User: The target is a MarR family transcriptional regulator from Leptospira, and the design is an 81-residue minibinder.

Target: MSKGKEKKTSQLIDTAFAYYFHRTDRLLRLHFTKLMADYNEDITVEQWILLNQLSVTESASQTDLVDKTFKDRPNVTRLLDGLEKKDLVQRQDDPEDRRKFQVVITKKGKALLERTVPLMLQERKYVYKGLSNSDLQTLKRISETIENNVLDGRI

Starting design: GKTKEEKEKIKKEKKKLLPAYEEFIGEAIEELAKLYAELAALAKDGSAEAKEKMPLVISQIADTEAELAQLTKFYKDIAAN

Predicted starting complex, target first:
């Protein structure tokens, strides 16, 4: 019966698809690392993403950062420790709740972003060469659909 | 270093970023124009395919507007120094 065939969807295809996401992410991380090293910038992609988010808001609570990164609190704390060690952010205690703090981007952190944003945008032209605007819109839709399915009770 | 010579070098090097920011700001403005034209065409089309695409274009407009705002903010900060 045709329904029996439809129920046994190839799990290999699903596994192979997830592997392509993993492999692409790893290559993009390696690319970022090389690009930063070539310009003598000491920052990881995860730190850069967090720093960039802070530049939009000037400050953020740690709760906001956890929500936007899909990372748990210990991971966000570790990223902030590294950024603070590099003097790219500062933590300020919340006077009304000692278990909360505000994270503020420093002048050095802003300067790092000002130098690196154009580098990332120029490399984006190369990295996405051969892809149409429609391809990128589809990629975003597919990625968000998968994310929403996972967020719907699977984590 | 915070010598006078190092501070002047940093200020001079920072200003070198302005042409790149001008280029990317211009590109973002052009992309927004294309996206708004695409949205208008989809609205006029009215087909099921067009209705499925409109939210994606709207999302990309929002992303491009956020990028333009960030680029403009950095440009102004660099130019003010």
């Amino acid at each position: 019966m045709s329904k029996g065939k439809e129920k046994k969807t190839s799990q290999l295809i699903d596994t192979a698809f997830a592997y392509y996401f993993h492999r692409t992410d790893r290559l993009l991380r390696l690319h970022f690392t090389k690009l930063m090293a070539d310009y003598n910038e000491d920052i990881t992609v995860e730190q850069w993403i967090l720093l960039n988010q802070l530049s939009v808001t000037e400050s953020a609570s740690q709760t906001d950062l956890v929500d936007k990164t899909f990372k748990d609190r210990p991971n966000v704390t570790r990223l902030l420790d590294g950024l603070e060690k590099k003097d790219l952010v500062q933590r300020q205690d919340d006077p009304e709740d000692r278990r909360k703090f505000q994270v503020v981007i420093t002048k050095k952190g802003k300067a790092l972003l000002e130098r690196t944003v154009p580098l990332m945008l120029q490399e984006r032209k190369y990295v996405y060469k051969g892809l149409s605007n429609s391809d990128l819109q589809t990629l975003k839709r597919i990625s968000e659909t998968i994310e929403n399915n996972v967020l719907d009770g699977r984590i | 270093g915070k010598t006078k010579e190092e501070k002047e070098k940093i200020k001079k090097e920072k200003k070198k970023l302005l042409p790149a920011y001008e280029e990317f700001i211009g590109e973002a403005i052009e992309e927004l124009a294309k996206l708004y034209a695409e949205l208008a065409a989809l609205a006029k089309d009215g087909s099921a395919e067009a209705k499925e695409k409109m939210p994606l274009v709207i999302s990309q407009i929002a992303d491009t507007e956020a990028e333009l705002a960030q680029l403009t903010k950095f440009y102004k900060d660099i130019a003010a120094n």

How does the design sit on the target?

Advisor: Two binder helices lie against a mostly helical surface. Binder L17, Y21, F24, L71, F74 and I78 pack along the target stretch from L113 to Q122. Around them, binder E27, D63 and E67 form salt bridges with target K125, K140 and R124, respectively. All structures and outcomes here are computed, not measured.

User: Taking each variant against the running best, for now the starting design, is F24Y likely to hurt the interaction?

Advisor: No, the predicted interaction stays about the same. Either ring rests on target P118, L121 and Q122, so the added hydroxyl seems to contribute little. Only improvements are carried forward, so F24 stays.

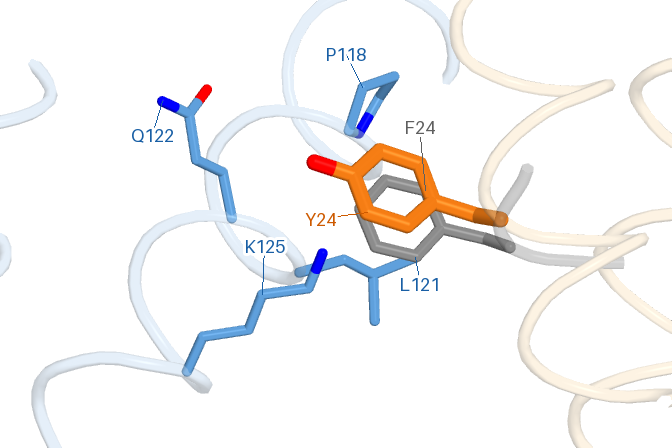
F24Y beside target P118, L121, Q122 and K125, with the old side chain gray, the new one orange and target residues blue. Each close-up shows one of several predicted models, with close polar atoms joined by dashes; the discussion ignores those that don't recur across predictions.

User: How would Y21E change the interaction?

Advisor: It is predicted to weaken it greatly. Binder Y21 hydrogen-bonds to the backbone of target E114 and packs against E114 and P118, whereas the variant has no reliable placement. Glutamate removes the ring and probably brings a repelling charge near E114.

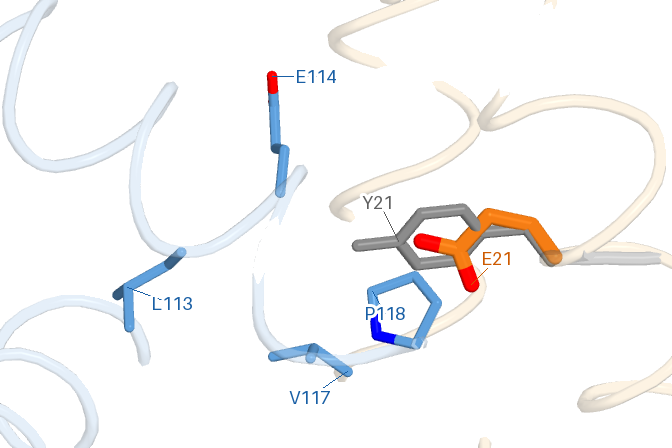
Y21E laid onto the earlier design's pose, near target E114 and P118.

User: Hypothetically, would I78R make binding worse or better?

Advisor: Far worse, by prediction. Binder I78 lies against target E114, and with arginine the binding mode becomes uncertain. Arginine could in principle pair with that glutamate, but compact nonpolar packing appears to suit the spot better.

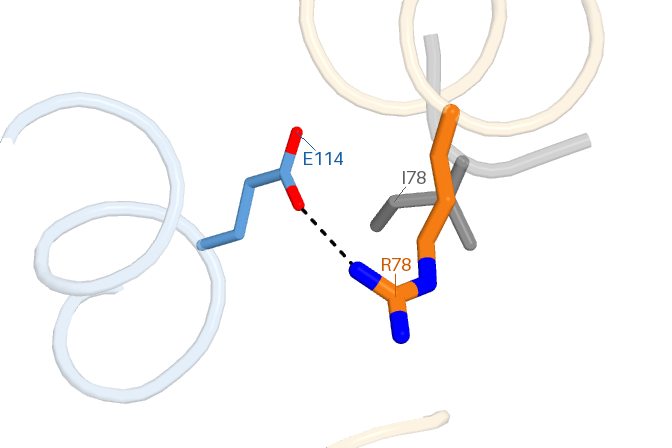
I78R next to target E114.

User: What outcome would you anticipate from L35R?

Advisor: A decline in predicted binding. Leucine only grazes target Q137, and arginine only grazes target N133, so the contacts don't explain the loss.

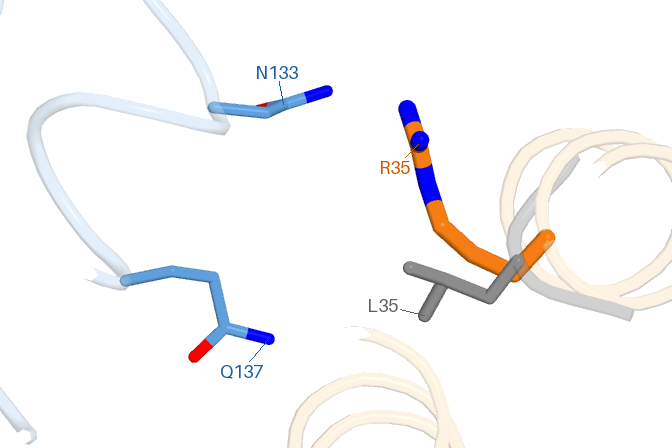
L35R with target N133 and Q137.

User: Does F74Y strengthen or weaken the complex?

Advisor: It sharply weakens the modelled complex. Binder F74 nestles among target S55, L113, E114 and V117, and the tyrosine variant cannot be placed with confidence. This partly nonpolar site may have neither room nor a hydrogen-bond partner for the hydroxyl.

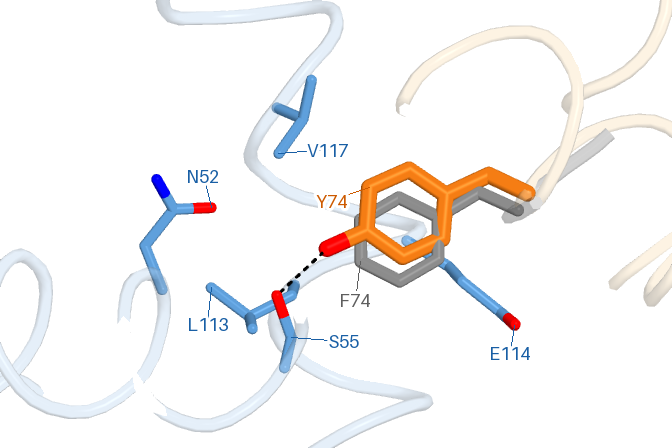
F74Y among target N52, S55, L113, E114 and V117.

User: Is E31D+L56M likely to hurt the interaction?

Advisor: No, it is expected to stay much the same. Shortening binder E31 removes a faint contact with target N133, while position 56 trades packing on target R141 for S134 and Q137. Both changes may be minor, or they may offset each other.

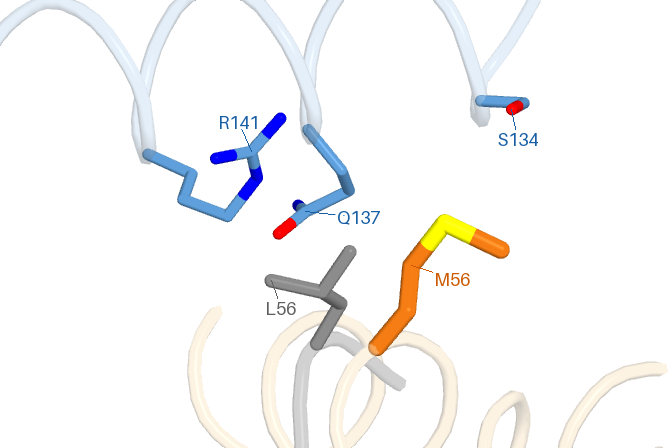
L56M near target S134, Q137 and R141.

User: What would Y21H do to the interaction?

Advisor: It would weaken it severely, the prediction says, leaving no dependable binding mode. Histidine is aromatic but smaller and more polar, and probably cannot reproduce tyrosine's reach to the target E114 backbone or its packing on P118.

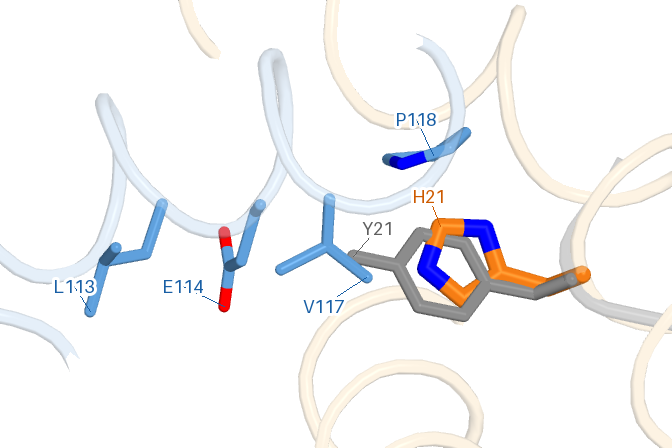
Y21H overlaid on the earlier design's pose, beside target E114 and P118.

User: Would D77P make this a worse binder or a better one?

Advisor: Much worse, as modelled. Binder D77 sits near the like charge of target E114, yet replacing it with proline leaves the complex poorly defined. Proline likely disrupts the second helix beside binder F74 and I78, outweighing any relief from repulsion.

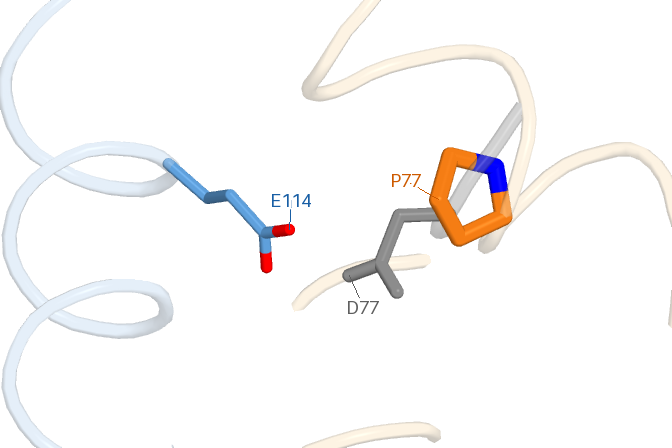
D77P laid onto the earlier design's pose, with target E114.

User: What would you expect from E67I+L71K?

Advisor: A steep decline in computed binding, with no convincing arrangement on the target. The pair removes the acid that bridges to target R124 and puts a charge where leucine packs on target L121. Either could be damaging, and their effects can't be separated here.

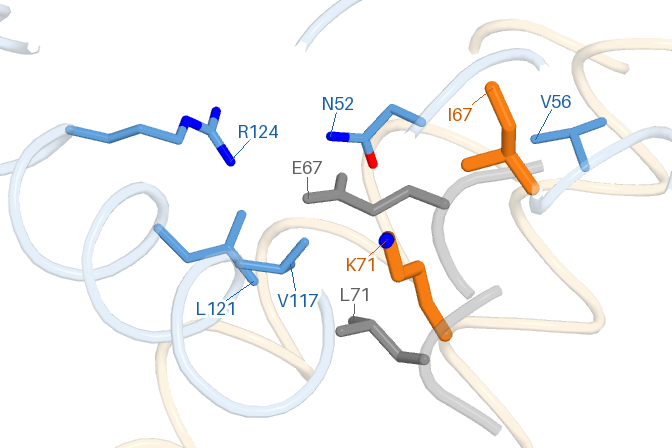
E67I+L71K near target V117, L121 and R124.

User: Does L56M alone strengthen or weaken the complex?

Advisor: Neither, by prediction. Leucine's packing on target R141 gives way to glancing contacts with S134, Q137 and T138, which suggests that the R141 contact is dispensable.

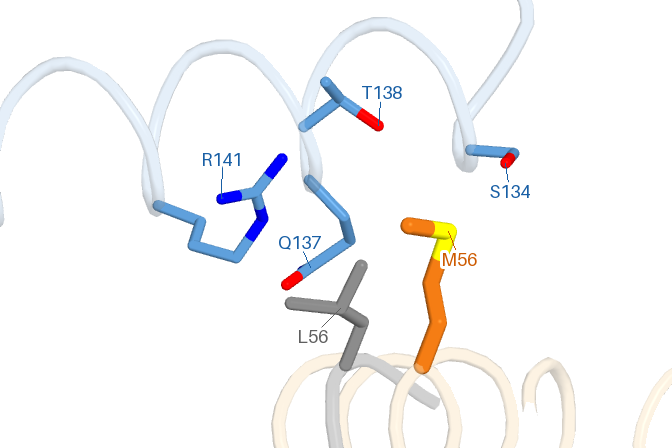
L56M with target S134, Q137, T138 and R141.

User: Could you tell me whether K14L is likely to hurt the interaction?

Advisor: No, it is actually predicted to help. Lysine's salt bridge with target E114 is lost, but leucine packs against target A111, E114 and R115. Charged residues have nonpolar stems, and covering those along with the alanine may be worth more than an exposed ion pair. This variant becomes the running best.

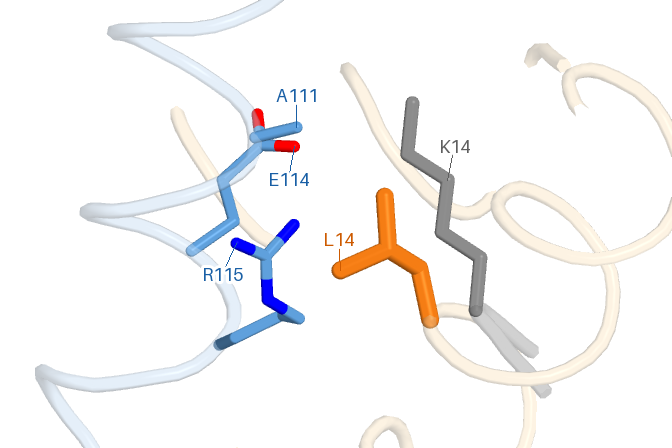
K14L beside target A111, E114 and R115.

User: How would adding K2M+K73R change the interaction?

Advisor: It would strengthen the modelled interaction, though the contacts don't show why. Binder position 2, in a loop, has no stable target contact before or after. R73 keeps the hydrogen bond to the target S55 backbone but lacks lysine's salt bridge with target E58. Binder L56 and F74 also stop packing on target R141 and S55, respectively. Neither mutation can be credited alone, and both join K14L in the running best.

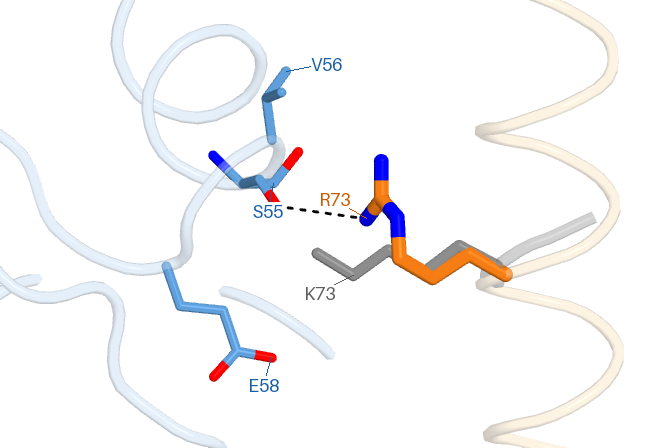
K73R near target S55, V56 and E58.

User: Would F24I+Q60S make binding worse or better?

Advisor: Neither, as computed. Isoleucine keeps target P118 but loses L121 and Q122, and serine only brushes target N133 and Q137, where glutamine packs. The lost contacts appear not to be essential.

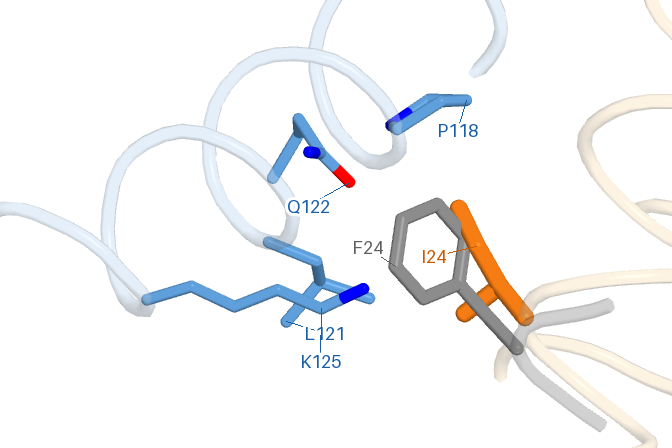
F24I with target P118, L121, Q122 and K125.

User: If you tried L56Y, what would you anticipate?

Advisor: Essentially no change in predicted binding. In the running best, leucine just skims target S134 and Q137, while tyrosine lies against target R141. Regaining that contact seems to matter little.

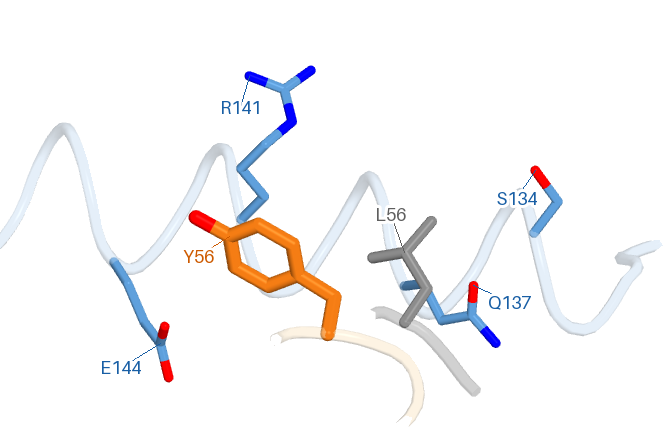
L56Y among target S134, Q137, R141 and E144.

User: Does L17D strengthen or weaken the complex?

Advisor: It is predicted to weaken it greatly. Leucine packs on target R115, whereas aspartate hardly reaches E114 or R115, and a new contact between binder M2 and target K107 does not make up for it. Aspartate probably sacrifices nonpolar coverage while putting negative charge near target E114.

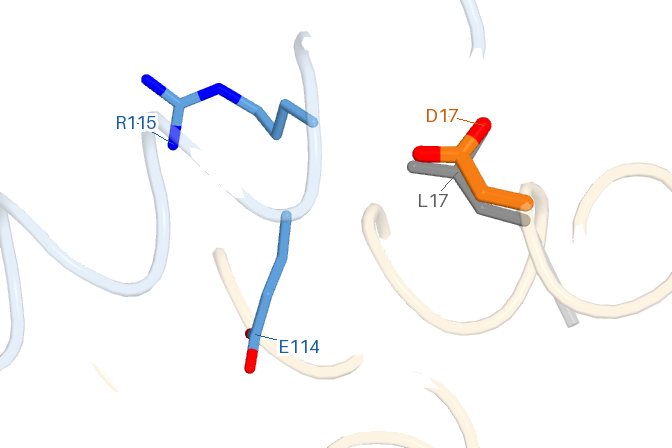
L17D beside target E114 and R115.

User: Is E31Y+F74S likely to hurt the interaction?

Advisor: Yes, it is expected to hurt badly, and no trustworthy pose emerges. In the running best, binder E31 hydrogen-bonds to target N133, and F74 covers target L113, E114 and V117. Losing that ring is a plausible cause given F74Y, but E31Y may contribute.

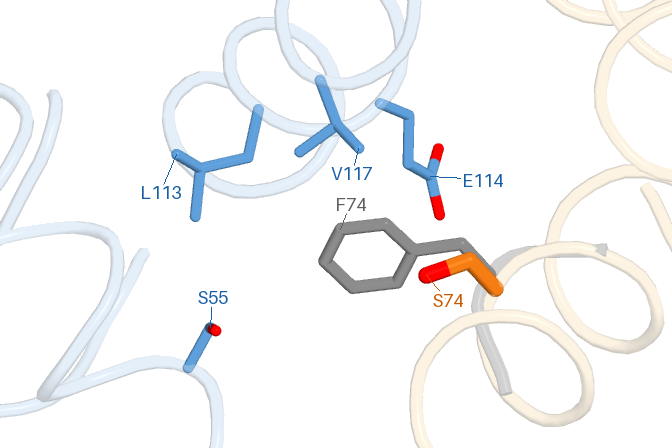
F74S overlaid on the earlier design's pose, near target L113, E114 and V117.

User: How would Y21V affect the interaction?

Advisor: It would weaken the predicted interaction drastically, leaving the binder's placement unresolved. Valine is nonpolar, but its short side chain cannot hydrogen-bond to the target E114 backbone and probably covers P118 poorly. Like glutamate and histidine, it lacks tyrosine's combination of a large ring and a hydroxyl.

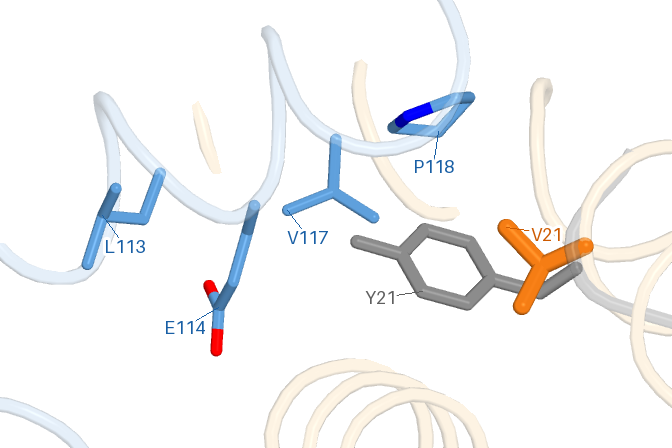
Y21V laid onto the earlier design's pose, with target E114 and P118.

User: Hypothetically, is Y21H+T72I worse or better at binding?

Advisor: Far worse in the prediction, with no clear binding mode. Tyrosine's hold on target E114 and P118 is removed again, while binder T72 has no lasting target contact to begin with. Y21H alone causes a large loss, and T72I does not rescue it.

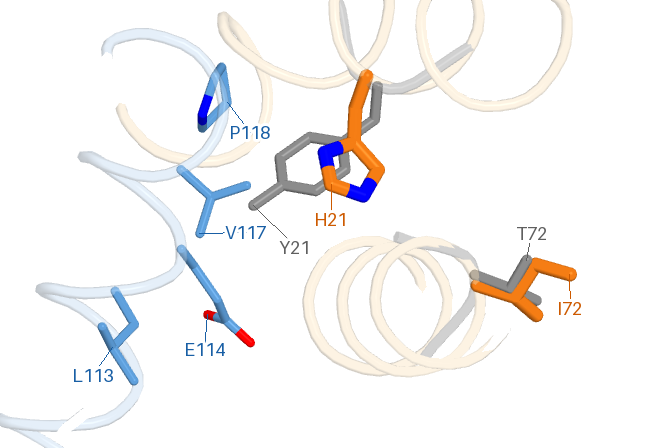
Y21H+T72I overlaid on the earlier design's pose, near target L113, E114, V117 and P118.

User: What outcome would you anticipate from K7W?

Advisor: An improvement in predicted binding. Binder K7 sits near the like charge of target K107, whereas tryptophan packs against target K107 and K108. The mutation probably both relieves repulsion and lays a broad ring on the lysines' hydrocarbon stems. It is carried forward.

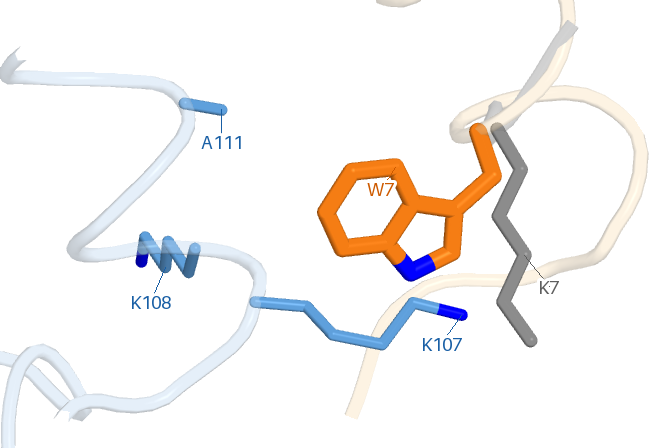
K7W beside target K107, K108 and A111.

User: Which design ranks best overall?

Advisor: The one carrying K2M+K7W+K14L+K73R. It is predicted to bind far better than the starting design, with a confidently modelled interface in which binder M2 now rests on target K108.

Its sequence: GMTKEEWEKIKKELKKLLPAYEEFIGEAIEELAKLYAELAALAKDGSAEAKEKMPLVISQIADTEAELAQLTRFYKDIAAN

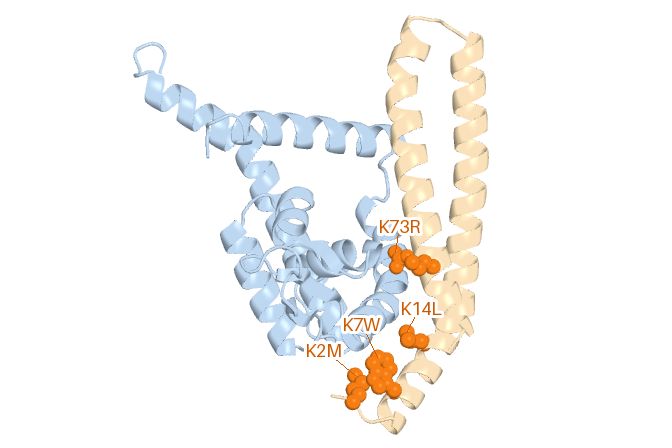
The whole final complex, with the target pale blue, the binder pale orange and the side chains that differ from the start as orange spheres.

User: What does this target want from a binder?

Advisor: The predictions favor nonpolar and aromatic packing along the target helix from K107 to L121, even over its charged residues. Binder Y21 and F74 appear central: tyrosine for its ring and its hydrogen bond to the target backbone, phenylalanine for a ring with no hydroxyl. Around them, the predictions favor aliphatic side chains at binder 14, 17 and 78, and tryptophan at 7. M2 and R73 are supported only as a pair, as is keeping E67 and L71. Binder E27 and D63 retain their salt bridges to target lysines, though no variant tests them, and positions 24, 56 and 60 tolerate the substitutions tried.

The predictions argue against acids at binder 17 or 21, arginine at 35 or 78, smaller replacements for Y21, tyrosine at 74 and proline at 77. Opposite a charged residue on this target helix, they often favor covering its stem over offering the complementary charge.